Our starting design is a 64-residue minibinder that lays one strand alongside a strand of its target, an AB hydrolase-1 domain-containing protein from Actinomycetes.

The target sequence: MGHAQHSSELPRVGNGRGRVTRCRRSGVRRRTDQPAQDQSTEIRTYVGTFDAVAAGPRNGRKVLLLHGFPGLGIEWEEQLLALAAAGYRAVAPDQRGYSPGVRPSEIADYGLDYGVNDVVAIADALGWYKFDLVGHDWGACVAWVAAARYEYRVRRRR

The starting binder: MSEGLRVREITPAEAARLHPPGIIIVVTPDGRLYLIPSDDPSVTPSEIARRILEILRADAARER

Binder residues I23, I25 and V27 make backbone hydrogen bonds with target D137, G135 and L133. The binder's first helix rests against target W144, while its second runs past target E78, Q79, L83 and Y88 toward R61 and K130. Every structure here is computed, and every change in binding is a model's prediction rather than a measurement.

We begin with A15E and E63R. Of the two, the starting design and this variant, the better predicted binder is the start, which remains our running best. Binder A15, in the first helix, lay against target W144, and E63, in the second, formed a salt bridge with target K130. Neither replacement holds a contact, and binder A16 also leaves W144. Charge beside an aromatic ring and an arginine facing a lysine are both plausible costs.

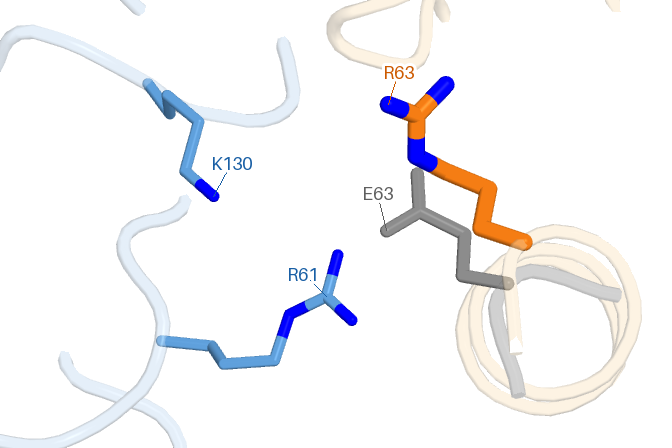
E63R with target R61 and K130, showing the old side chain in gray, the new one in orange and target residues in blue. Only one of the repeated predictions is pictured each time, with dashes for its possible hydrogen bonds; the text follows the consensus of the predictions, so the two can differ.

The I24V variant is predicted to underperform the running best. On the binder's pairing strand, valine keeps the isoleucine's contacts with target W76 and H136. Elsewhere, binder G22 loses its backbone hydrogen bond to target D137, and binder I48 leaves target Q79, so the strand may be seated a little differently.

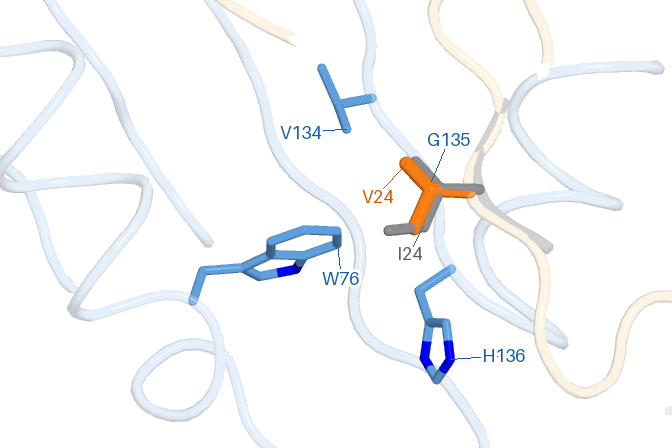
I24V with target W76, V134, G135 and H136, the old binder laid onto the new pose.

With A16L and L53A, the modelled grip is far looser than before. Binder A16 sat against target W144, and L53, in the second helix, against target A82, L83, A86 and Y88. The model can no longer place the binder reliably. Crowding the tryptophan or emptying a hydrophobic patch could each be responsible.

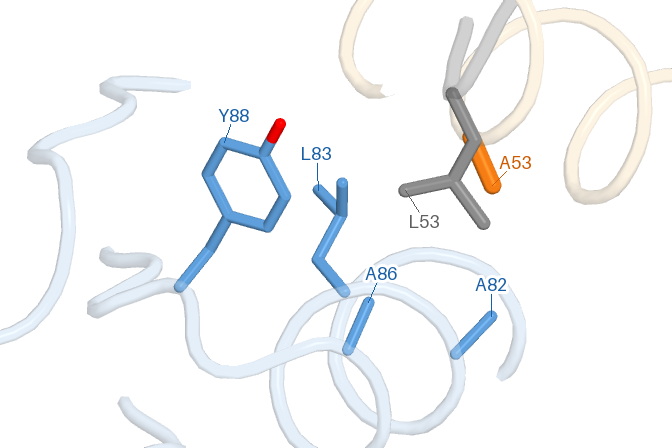
L53A with target A82, L83, A86 and Y88.

For P12L with A60E, predicted binding strength is higher than for the running best, and both are carried forward. In the first helix, a proline that only grazed target W144 becomes a leucine lying against target A148. In the second, an alanine that hardly reached target R61 becomes a glutamate that contacts it and hydrogen-bonds to target Y88. Either the added nonpolar contact or the polar one could supply the gain.

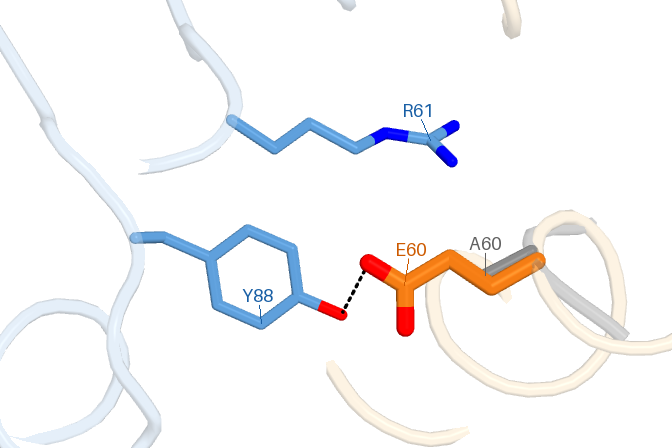
A60E with target R61 and Y88.

After L12E and A16E, predicted binding deteriorates. Binder position 12 trades its contact with target A148 for a salt bridge to target R149, while position 16 lets go of target W144. The new ion pair apparently cannot compensate for making this nonpolar face charged.

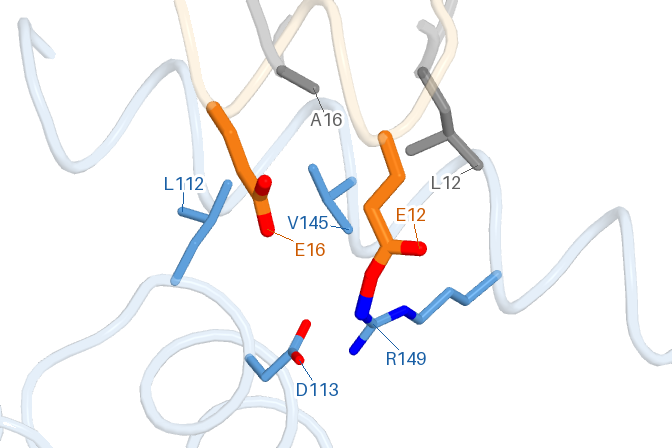
L12E and A16E with target L112, D113, V145 and R149, the old binder laid onto the new pose.

Our model estimates that G22N with P45N leaves binding about the same, so we keep neither. Binder loop position 22 stays marginal, near target H136. At the start of the second helix, asparagine preserves the proline's contact with target E78 and its backbone bond to target Q79. It adds a hydrogen bond to Q79, with no evident net benefit.

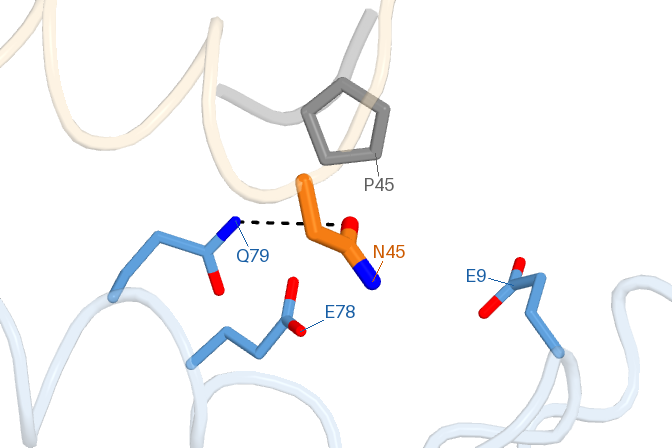
P45N with target E9, E78 and Q79.

Between the running best and the variant with L12D and L53F, the running best is by far the better predicted binder. Binder L12 covered target A148, and L53 met target L83 and Y88, but the variant has no dependable placement. Aspartate is a poor partner for a nonpolar surface, and phenylalanine may not fit the leucine's space, though we cannot separate the two effects.

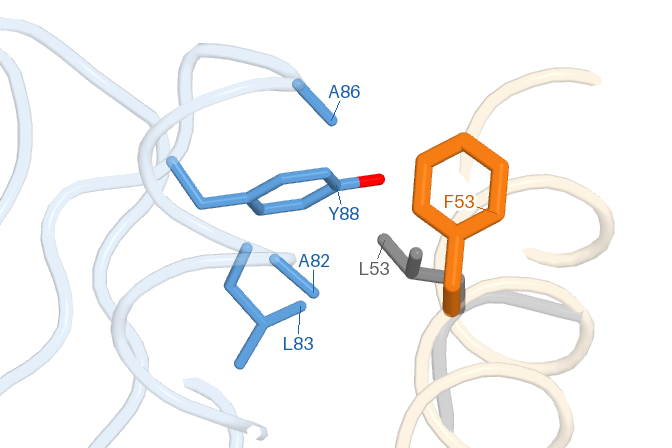
L53F with target A82, L83, A86 and Y88.

The D30S variant is predicted to outperform the running best, and takes its place. This binder loop aspartate only brushed target R155, and the serine has no lasting contact. Binder G22 and I23 gain backbone bonds to target D137 and binder L53 regains target A82, while binder D59 loses both its salt bridge to target R61 and its closeness to the like-charged target D132. Binder E60 also loses its bond to target Y88. The benefit seems indirect, perhaps from a resettled loop.

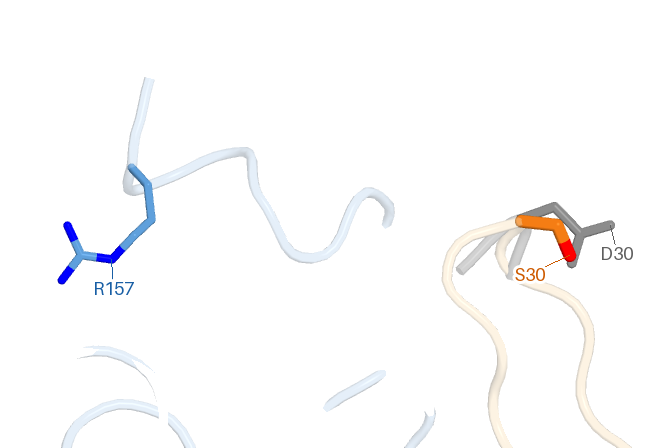
D30S with target R157.

With T28S and R57K, the predicted grip is much looser than before. Binder position 28, on the strand, goes from skimming target R61 and D132 to skimming F131 and D132. Position 57, in the second helix, stays faintly in touch with target Y88 but no longer A86. The backbone bonds just gained to target D137 disappear, yet these contacts hardly explain so large a drop.

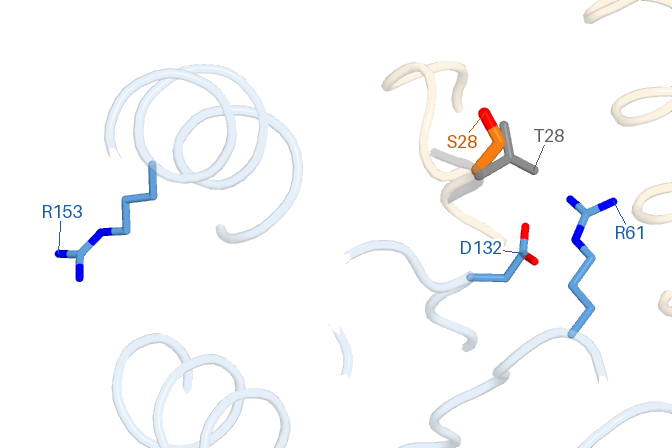
T28S with target R61, D132 and R153.

Predicted binding strength for P21L is about level with the running best, which stays. The leucine in this binder loop settles against target D137, which proline scarcely reached, while binder I23 loses a backbone bond to that residue. A nonpolar side chain probably gains little from an aspartate.

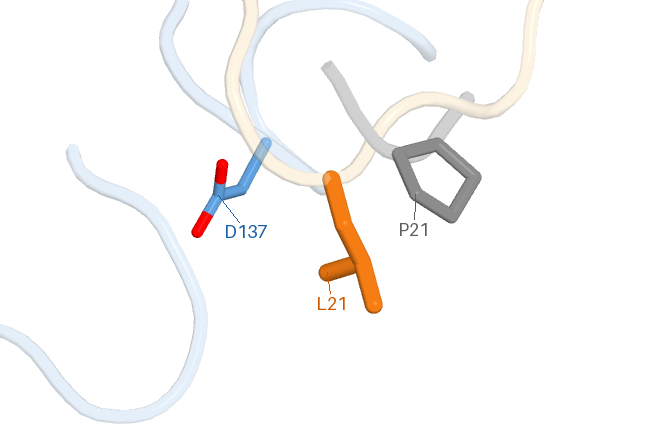
P21L with target D137.

After I52A and L56Y, modelled binding deteriorates sharply. In the binder's second helix, I52 lay against target Q79 and V134, and L56 against target Y88 and D132. The model finds no convincing arrangement for the variant. Alanine may leave a cavity over the target's strand, or the tyrosine's hydroxyl may be hard to accommodate.

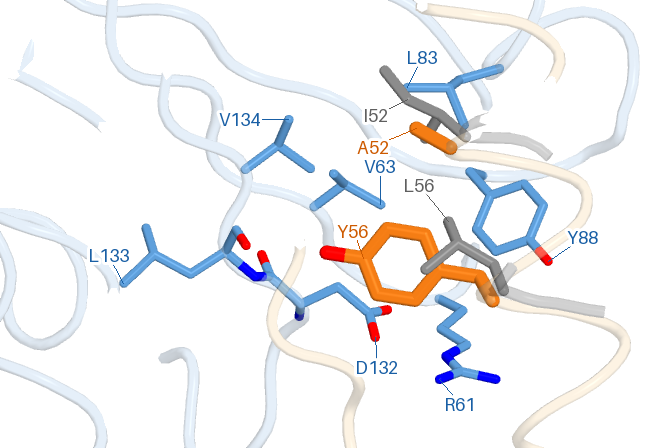
L56Y and I52A with target R61, V63, L83, Y88, D132 and V134, the variant laid onto the earlier design's pose.

Our model estimates that P21E with P29N boosts binding, and this becomes the running best. Binder position 21 still only grazes target D137. In the loop after the strand, N29 keeps the proline's contacts with target K130, F131 and D132, and adds a hydrogen bond to target R61 and a backbone bond to D132. Unlike proline, asparagine has a backbone NH to donate, which makes it the likelier contributor, though it is not tested alone. The gain comes despite binder G22 and I23 losing their recently gained bonds to D137.

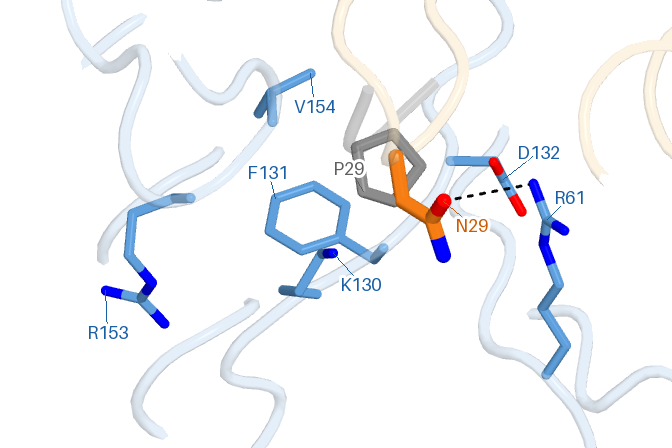
P29N with target R61, K130, F131, D132, R153 and V154.

Of the running best and the variant with V26I and E60M, neither is the better predicted binder, so we move on unchanged. Binder strand position 26 contacts target V134 with either side chain. Methionine at 60 replaces what is now a salt bridge to target R61 with simple contact, suggesting that the charge is dispensable.

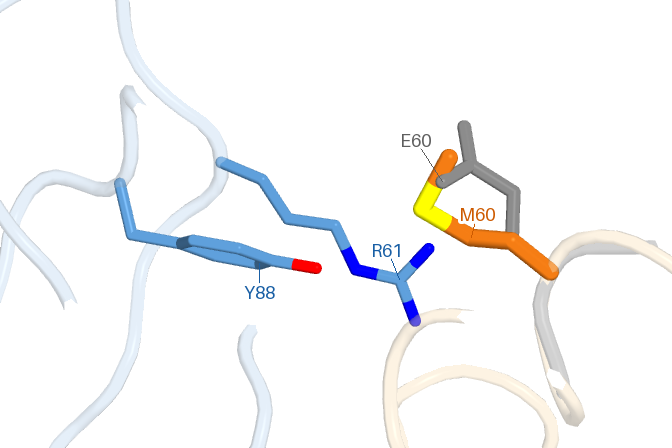
E60M with target R61 and Y88.

The variant with T44S and L56F parallels the running best in predicted binding and is set aside. Binder loop position 44 has no persistent contact either way. Phenylalanine at 56 keeps target Y88 and D132 and also reaches target V63 and L83, while binder I52 leaves target Q79. So a ring can fit here, which hints that the earlier drop involved I52A or the tyrosine's hydroxyl.

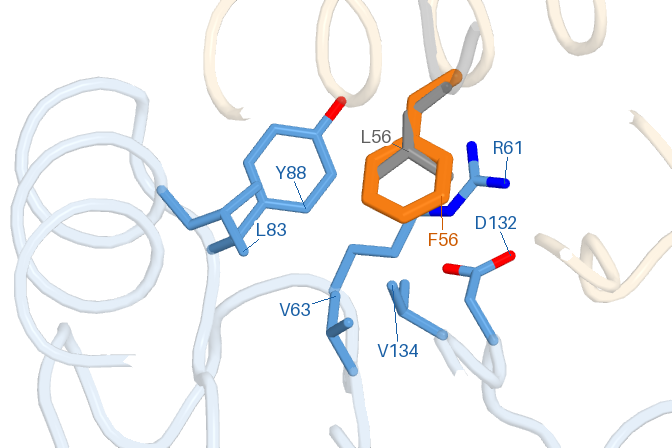
L56F with target R61, V63, L83, Y88, D132 and V134.

With D59I, the predicted grip is looser than before. This second-helix aspartate was only just in reach of target R61, and isoleucine makes no regular contact, although binder E60 gains contact with R61 and a hydrogen bond to target Y88. The contacts leave the loss unexplained, but an exposed, β-branched residue may suit the helix poorly.

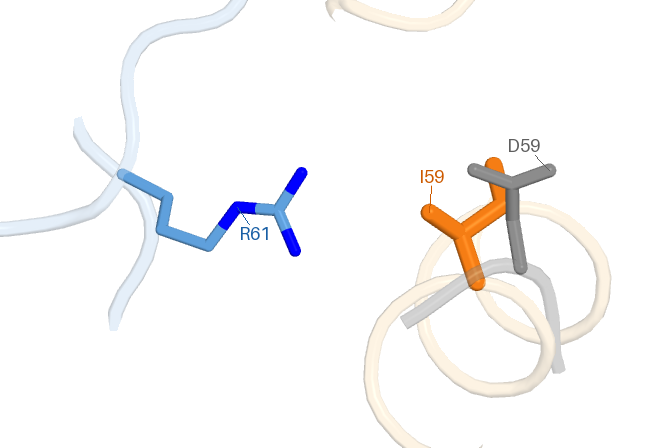
D59I with target R61.

For N29Y with E60A, predicted binding strength is roughly level with the running best, and neither is retained. Binder Y29 keeps the asparagine's interactions, lies against target R61 and adds a backbone bond with target R156. Alanine at 60 gives up the salt bridge to R61. The two may offset each other, or both may matter little.

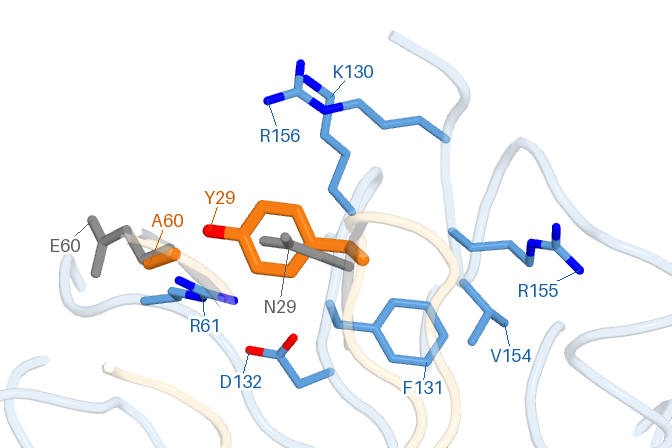
N29Y and E60A with target R61, K130, F131, D132, V154, R155 and R156.

After A15V, predicted binding deteriorates. The valine in the binder's first helix still touches target W144, but binder I25 no longer does. The extra bulk plausibly keeps the tryptophan from nestling against the strand.

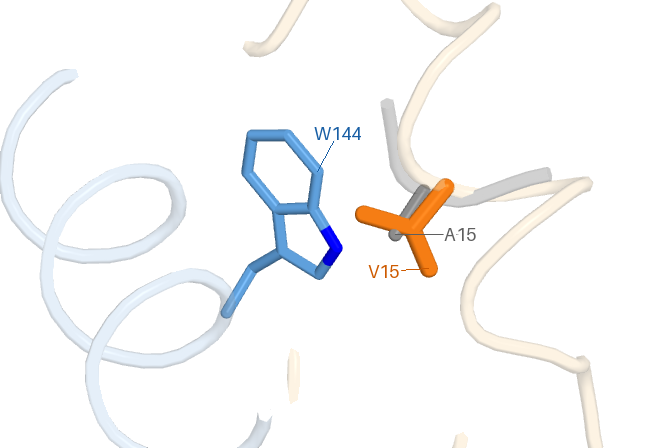
A15V with target W144.

Our model estimates that V27L makes no real difference to binding, and we keep the valine. On the binder's strand, leucine holds the backbone bond to target L133 and the contacts with target A147 and V154, but loses A143. Binder L33 now reaches A147, and binder D59 forms a salt bridge with target R61. This site seems to accept either nonpolar shape.

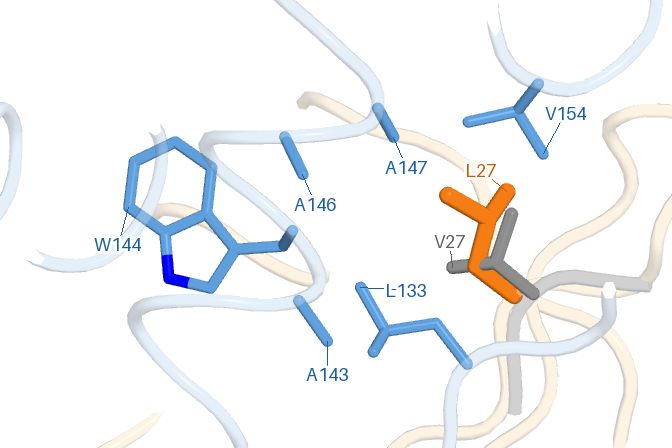
V27L with target L133, A143, W144, A146, A147 and V154.

Between the running best and the I24N variant, the prediction favors neither, so the isoleucine stays. Asparagine on the binder's strand loses target W76 but hydrogen-bonds to target H136, as does the backbone of binder I23, while binder P20 leaves target D137. Polar bonds may repay the lost nonpolar contact, a compensation the valine's side chain could not offer.

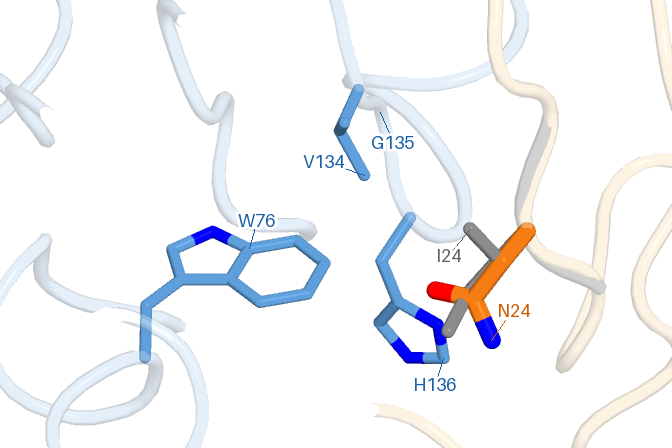
I24N with target W76, V134, G135 and H136.

The best design overall carries P12L, P21E, P29N, D30S and A60E. It is predicted to bind far better than the start, with a confidently modelled interface.

Its sequence: MSEGLRVREITLAEAARLHPEGIIIVVTNSGRLYLIPSDDPSVTPSEIARRILEILRADEARER

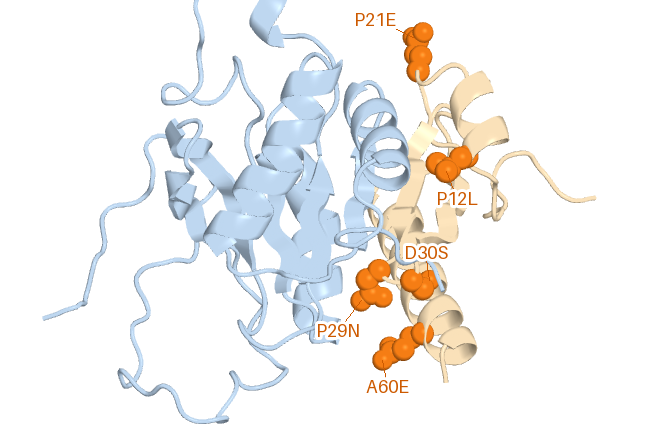
The whole final complex, with the target in pale blue, the binder in pale orange and side chains that differ from the start as orange spheres.

So what does this target want? The predictions favor a binder strand whose backbone at 23, 25 and 27 pairs with target D137, G135 and L133, with nonpolar side chains at 25 to 27. Binder position 24 takes isoleucine or asparagine better than valine. In the following loop, they favor serine over aspartate at 30, and a residue at 29, asparagine or tyrosine, that can hydrogen-bond to target R61 and D132.

On either side of the strand, the predictions favor well-fitted nonpolar surfaces: alanines at binder 15 and 16 against target W144, leucine at 12 against target A148, isoleucine at 52 over target V134, leucine at 53 by target L83 and Y88, and leucine or phenylalanine at 56. Binder position 60 appears tolerant, and an added contact does not by itself improve predicted binding.

They argue against valine at binder 15 and isoleucine at 59. On evidence from paired substitutions only, they also discourage acidic residues on the first helix's contact face, resizing 53, shrinking 52, and changing T28 and R57 together.